# An antibody Fv at the surface of KhpA

The starting design was an antibody Fv modelled against KhpA, a bacterial RNA-binding protein. Its heavy chain lay across the target's strands and the start of a helix, while its light chain reached along the neighbouring helical surface. Every structure and binding effect described here was predicted by computation, not measured.

Target: MAFKDLVEYLVTSLADHPREVVLTEREEDDTVILELKISTEDLGRIIGKNGNTINAIRTVIQTAASSTKKKVKLDVLS

Starting design: VH: QVQLVQSGAEVKKPGASVKVSCKAFGYTFTEYDMHWVRQAPGQGLEWVGWINPSGDRTRYAQKFQGRVTMTRDTSISTAYMELSRLRSDDTAVYYCARHNVSLSHRGFSWGQGTMVTVSS VL: DIQMTQSPSSVSASVGDRVTIACQASQYIFDILNWYQQRPGKAPQLLIYKASNLKSGVPSRFSGSGSGTDFTLTINSLQPEDFATYYCQQLLDLPFTFGGGTKLEIK

Co-folded model of the target and the binder:
């Protein structure tokens, strides 16, 4: 829930084609899995050089999850 | 299952144009892009271009810029590639391909190919 | 554009052999690389996505490895049906470019 809104805000702020951002959430056991589909034209921008951008987003949501018992994963569909 | 069915083989003279169609089945056409890839006889795969899901943005390989136009008609789930001012070295099999980005489907799903022969 | 260099351009091998095909990207593409098999007269078919993930139904004798710029497709215990041409493809940025192909001939 909160993780999905946070990721969506960050990704739509970075994307050249924010209306093509689709973020779905599912839960497996104690893990929240966020699946991100974006414009083909935005993939490199969202991943960032050496993965820096996507890993920063992952760090933020993992830190946000640290007060819960849930794990969080962010998969960029490619 | 994703299925892409392309129009039949074409024989053209230099200077003519060709329009290849690619009808899509088994998925929501408007949720996925379409790529076009060609293969000259005995040669490797060469990316030609791409059209986004809504059809309002395209990208073409630089060597085709100005000669290729990609469109789509969502009412009949069909993508098109038109190549103009044909030359003998445009002789190739032209494939449409959907880029699968879902958990259950990855990579390109290819049409059967359309042979375009350009000869005097 | 990201250029994909594939080697060797052809290889001859015997049934049961181990074959290794290399693919190198001109810039960092993480693991966003696919491998395709193309039999004569047919469209290419996906073998491996994201460098190392076998597509469902692909025999386990196929494997992929690498990340960044250097990638490898390995076929363990080569079978007669593996006679085909193999292509790598990067899917990080448009244009989604291919390697030049490796034709595998069975002795």

Numbering is sequential along each chain. Binder residues are marked heavy or light, and unmarked residues belong to KhpA.

Heavy W50, light L94 and light F96 surrounded T40, while heavy R57 and R59 formed salt bridges with E41. The third heavy loop met E35, K37 and the terminal L77 and S78.

## The helical surface and the strand face

The first mutant changed heavy R to F at position 57, light F to Y at position 30 and light L to F at position 92. The arginine had paired with E20 and E41 and hydrogen-bonded to H17 and S39. The phenylalanine had covered I47, N50 and G51, and the leucine had touched L43. Predicted affinity decreased sharply. No reliable pose emerged, although lost charge pairing was a plausible contributor.

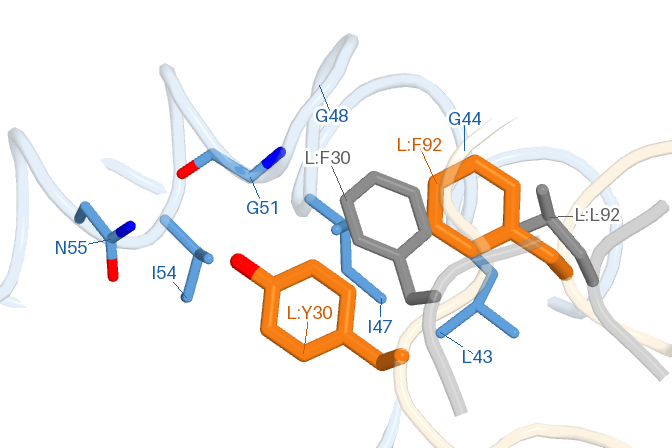
Light F to Y at position 30 and L to F at position 92 near L43, I47 and G51, with old side chains gray, new ones orange and target residues blue. The close-ups each come from a single predicted structure, whose polar contacts are dashed; some don't hold up in repeat predictions, and the text doesn't count them.

Heavy L to R at position 103 replaced a side chain resting on E35. This mutant outperformed the start in silico and became the current lead. The arginine lay against both E35 and the like-charged R26, contacts that did not clearly explain the gain.

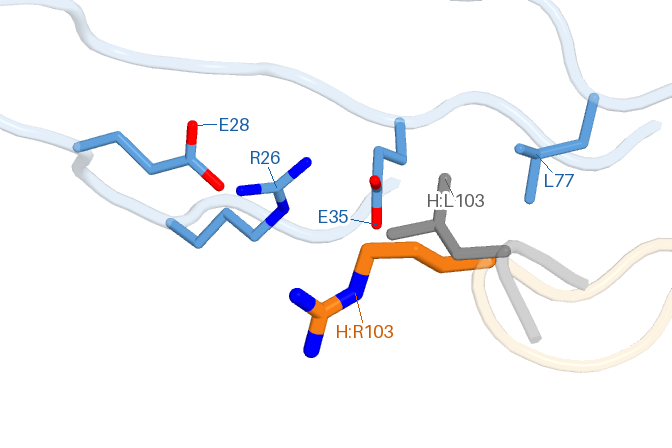
Heavy L to R at position 103, beside R26 and E35.

Next came heavy S to T at position 102, which had grazed L77, and light F to E at position 30, over I47, N50 and G51. The pair was predicted to be helpful and was carried forward. The threonine made no lasting contact, but the glutamate formed a salt bridge with R58, and light Y28 took over the vacated patch. Adding a charge pair while keeping that patch covered may have helped.

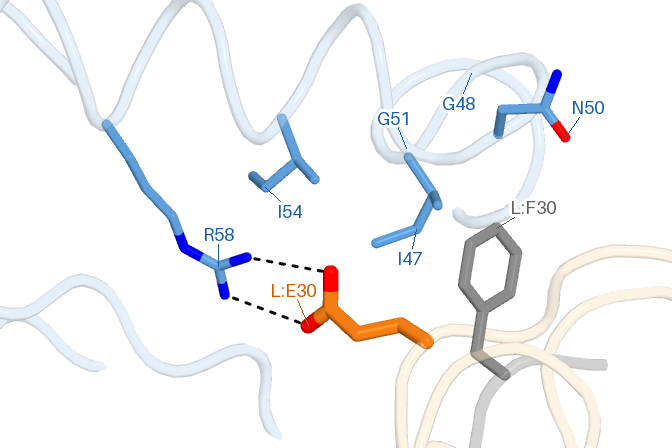
Light F to E at position 30, with I47, N50, G51 and R58.

Heavy H to L at position 99, heavy R to E at position 103 and light F to L at position 96 were combined. In the current lead, the histidine brushed S78, the arginine touched R26 and now paired with E35, and the phenylalanine met T40. The combination was predicted to be very damaging. None of the new residues held a contact. Repulsion from E35 and thinner packing at T40 were possible causes.

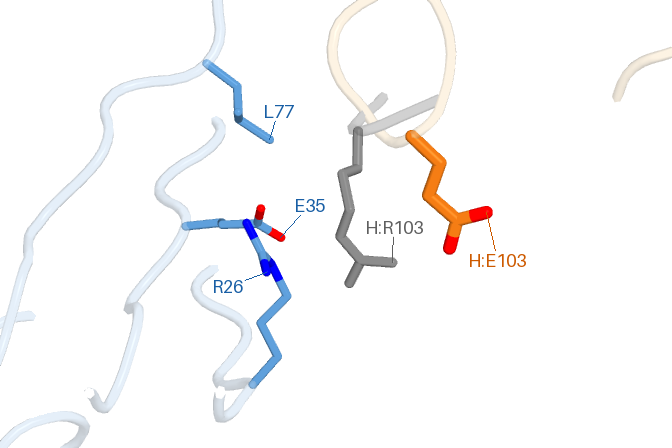
Heavy R to E at position 103, near R26, E35 and L77.

Heavy R to K at position 103, beside R26 and E35, accompanied light L to W at position 92, which had lain against L43, G44 and I47. The mutant underperformed badly in silico. It could not be placed with confidence, so crowding by the tryptophan remained a conjecture.

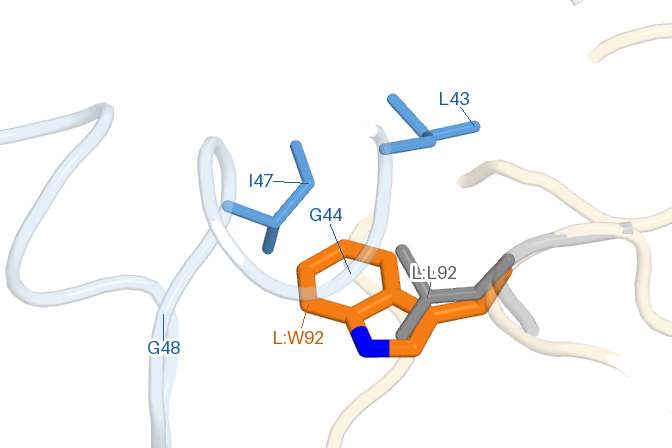
Light L to W at position 92, laid onto the earlier pose beside L43, G44 and I47.

Light E to W at position 30 and light L to N at position 92 replaced the partner of R58 and the leucine on L43, G44 and I47. Much weaker binding was predicted. The tryptophan met N55 and the asparagine kept only I47, suggesting a cost from losing the salt bridge, the nonpolar packing or both.

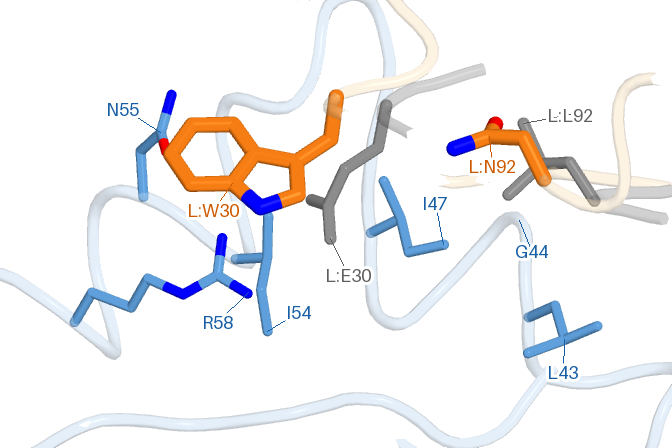
Light E to W at position 30 and L to N at position 92, with L43, I47, N55 and R58.

Another mutant joined heavy H to L at position 99, heavy R to E at position 103 and light E to F at position 30. The old residues had grazed S78, paired with E35 and paired with R58, respectively. Predicted affinity fell steeply. Both salt-bridging side chains were gone, but no dependable pose was available to show the consequences.

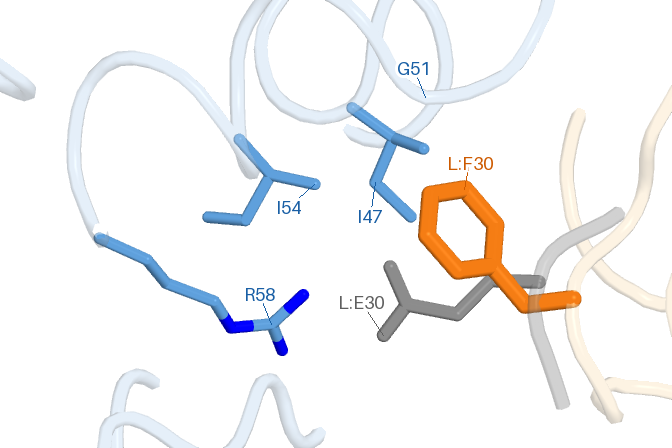
Light E to F at position 30, near I47, I54 and R58.

## Around T40

Heavy N to V at position 100, light E to F at position 30 and light F to W at position 96 altered residues that had brushed S78, paired with R58 and touched T40. Together they were predicted to be very harmful. The phenylalanine returned to I47, N50 and G51, and the tryptophan stayed on T40. The salt bridges to R58 and E35 disappeared, which probably contributed.

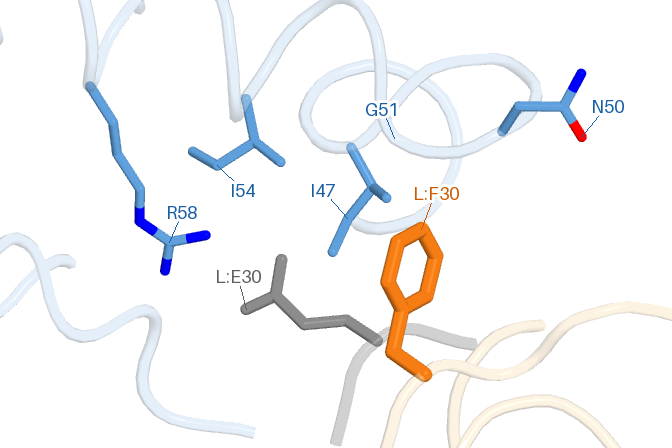
Light E to F at position 30, with I47, N50, G51 and R58.

Light F to W at position 96, on T40, was then paired with heavy N to S at position 100, near S78. Predicted affinity was essentially unchanged, and the current lead stayed. The tryptophan still met T40, while the serine had no stable partner. The larger ring therefore seemed an unlikely sole cause of the preceding loss.

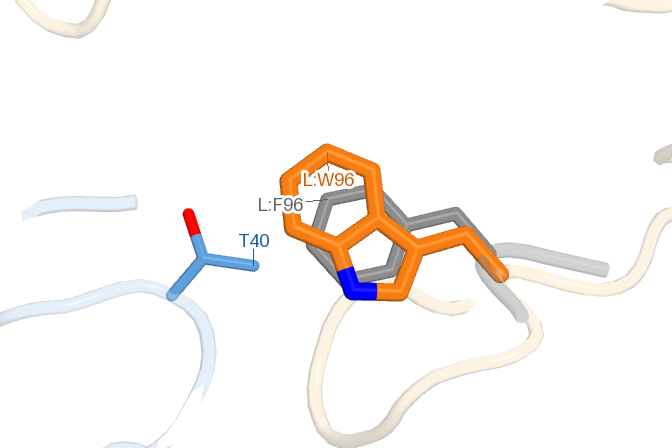
Light F to W at position 96, beside T40.

Heavy D to F at position 33, light K to A at position 50 and light L to V at position 91 followed. The aspartate had skimmed T40, the lysine had hydrogen-bonded to the V76 backbone, and the leucine had skimmed L43. This mutant was predicted to bind far more weakly. It adopted a different pose, with heavy F33 on E8 and Y9, which prevented a residue-by-residue explanation.

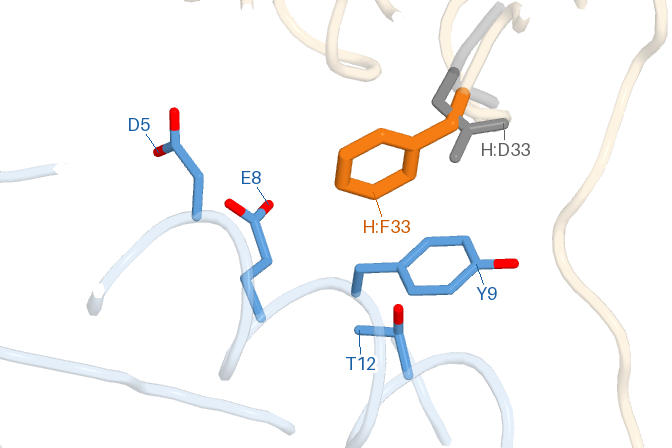
Heavy D to F at position 33, with the old binder laid onto the new pose near E8 and Y9.

## The C-terminal end and its neighbouring strands

Heavy P to K at position 53, heavy N to E at position 100 and light I to L at position 32 were made together. The proline had lacked a stable contact, the asparagine had grazed S78, and the isoleucine had touched L43 and I47. Predicted affinity increased, and all three entered the current lead. Light L32 rested on S78, heavy K53 brushed E20, and heavy E100 held no contact. Elsewhere, heavy H99 settled against S78 and heavy R106 paired with D75. Closer engagement of the target's terminus was a likely reason, though no single replacement could be credited.

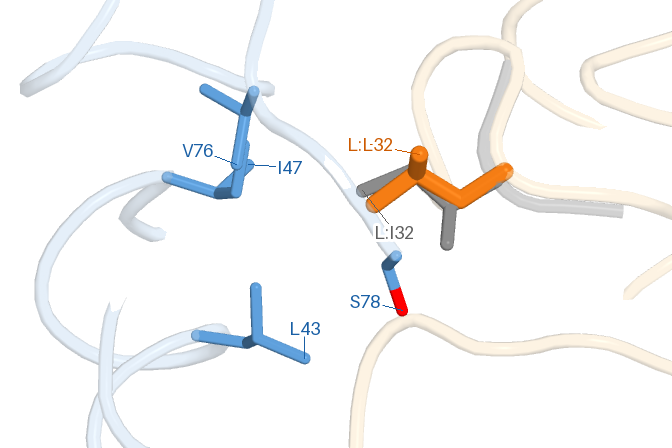
Light I to L at position 32, among L43, I47, V76 and S78.

Heavy R to A at position 103 removed the side chain that touched R26 and paired with E35. The replacement was predicted to be harmless but was not adopted. Alanine only skimmed E35 and L77, so the salt bridge appeared dispensable here, perhaps because repulsion from R26 had offset it.

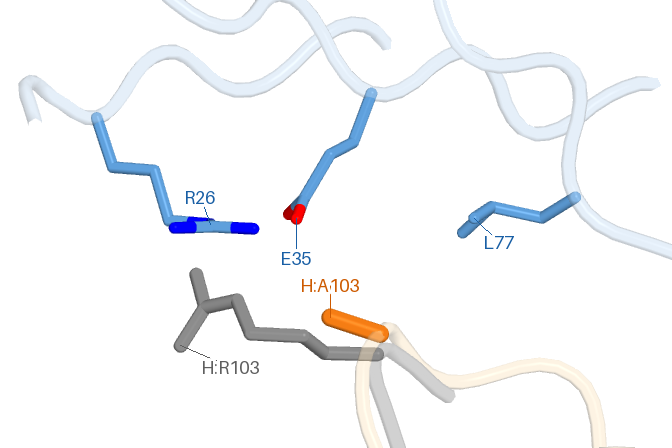
Heavy R to A at position 103, with R26, E35 and L77.

Heavy H to L at position 99 was tested alone, replacing the ring against S78. It underperformed the current lead in silico. Leucine made no lasting contact, and heavy R106 lost its bridge to D75 while gaining a hydrogen bond to the S78 backbone. The polar histidine may have better suited the chain end and helped organise the loop.

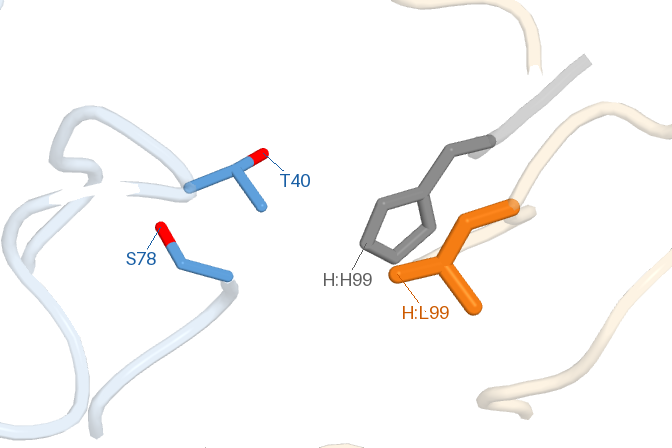
Heavy H to L at position 99, near T40 and S78.

Heavy H to L at position 99 recurred with heavy R to L at position 103 and light L to I at position 32, changing two contacts with S78 and the residue on R26 and E35. A large decrease in predicted affinity resulted. Light I32 returned to L43 and I47, heavy L103 held no contact, and heavy R106 lost D75, consistent with a looser hold on the terminus.

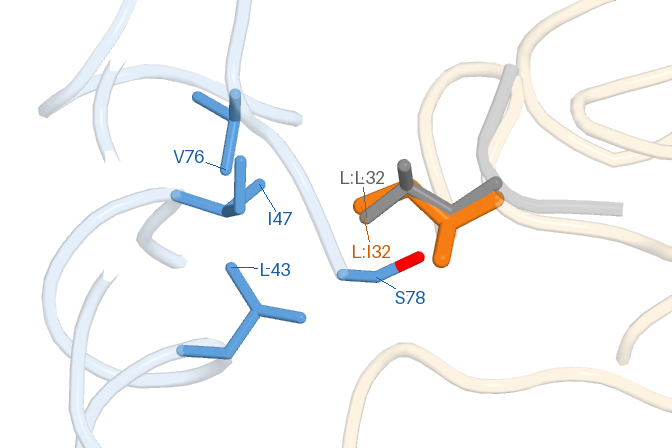
Light L to I at position 32, with L43, I47 and S78.

Heavy R to L at position 103, light L to G at position 32 and light K to I at position 50 replaced partners of E35, S78 and D75, respectively. The set was predicted to be severely damaging. The leucine still touched E35, but the glycine contacted nothing steadily and the isoleucine only brushed S78. D75 lost its salt bridges to both light K50 and heavy R106, a likely part of the cost.

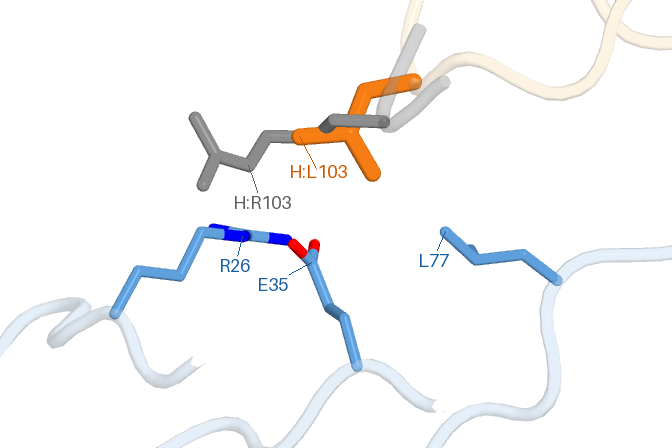
Heavy R to L at position 103, beside R26, E35 and L77.

Heavy R to S at position 103, at R26 and E35, came with light L to V at position 32 and light L to G at position 91. Both leucines had rested on S78, the latter also hydrogen-bonding to it through the backbone. Weaker binding was predicted. Valine kept S78, but glycine only grazed L43, and serine barely reached E35 and L77. Heavy H99 also left S78, again suggesting that enclosing this residue mattered.

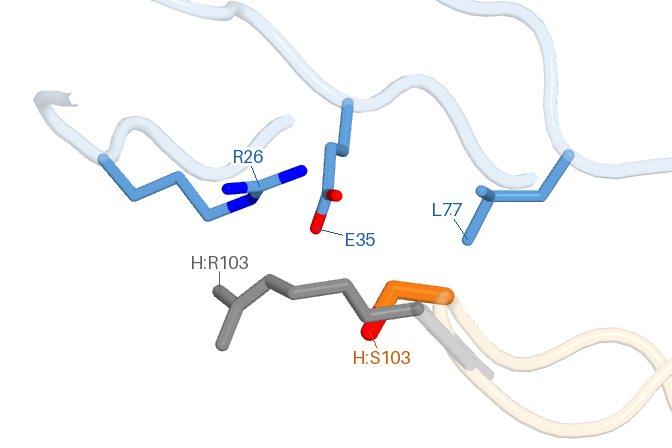
Heavy R to S at position 103, near R26, E35 and L77.

## The charged sites at R58 and D75

Light E to R at position 30 reversed the charge of the residue paired with R58. Predicted affinity dropped sharply. Two positive side chains now lay close together, and light Y28 lost I47. This lone replacement gave the clearest evidence that charge mattered at this site.

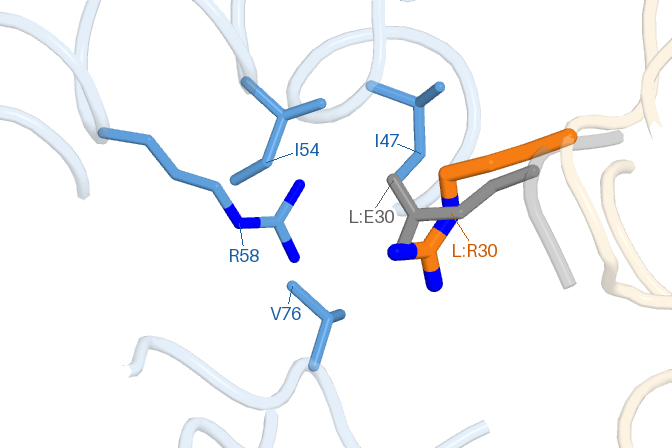
Light E to R at position 30, with I47, I54 and R58.

Heavy R to Y at position 106 replaced a residue that paired with D75 and leaned on L77. It was predicted to be tolerated, with no clear gain, and was not kept. Tyrosine retained L77, while light K50 switched from D75 to the V76 backbone. The D75 salt bridges thus appeared replaceable when other contacts remained.

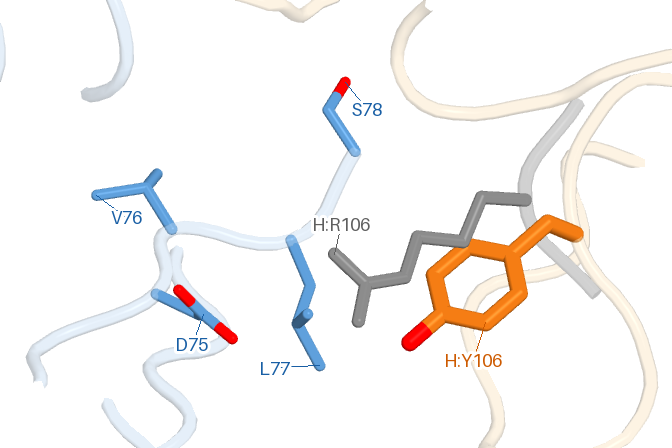
Heavy R to Y at position 106, beside D75, V76, L77 and S78.

## The whole interface

The best design carried heavy P to K at position 53, N to E at position 100, S to T at position 102 and L to R at position 103, with light F to E at position 30 and I to L at position 32. It far outperformed the start in silico, and its interface was modelled with confidence.

Final design: VH: QVQLVQSGAEVKKPGASVKVSCKAFGYTFTEYDMHWVRQAPGQGLEWVGWINKSGDRTRYAQKFQGRVTMTRDTSISTAYMELSRLRSDDTAVYYCARHEVTRSHRGFSWGQGTMVTVSS VL: DIQMTQSPSSVSASVGDRVTIACQASQYIEDLLNWYQQRPGKAPQLLIYKASNLKSGVPSRFSGSGSGTDFTLTINSLQPEDFATYYCQQLLDLPFTFGGGTKLEIK

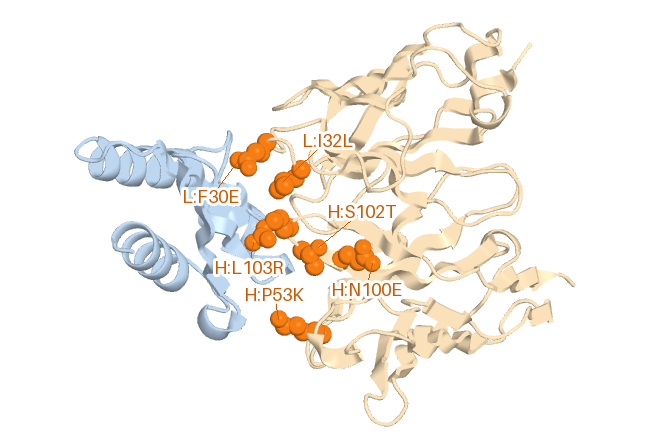
The final complex, with the target pale blue, the binder pale orange and side chains that differ from the start as orange spheres.

The predictions favored an acidic residue at light position 30 facing R58, with light Y28 covering I47, N50 and G51. They also favored enclosing S78 with heavy H99 and the aliphatic light L32 and L91. Packing around T40 and the heavy arginines at E20 and E41 persisted from the start, although neither was tested by a lone replacement. There was more freedom at heavy positions 103 and 106, which accepted alanine and tyrosine, respectively.

The clearest choices to avoid were arginine opposite R58 and leucine at heavy position 99. Evidence from combined replacements also argued, less firmly, against an acid beside E35, glycines around S78, and aromatic or polar substitutes for light L92.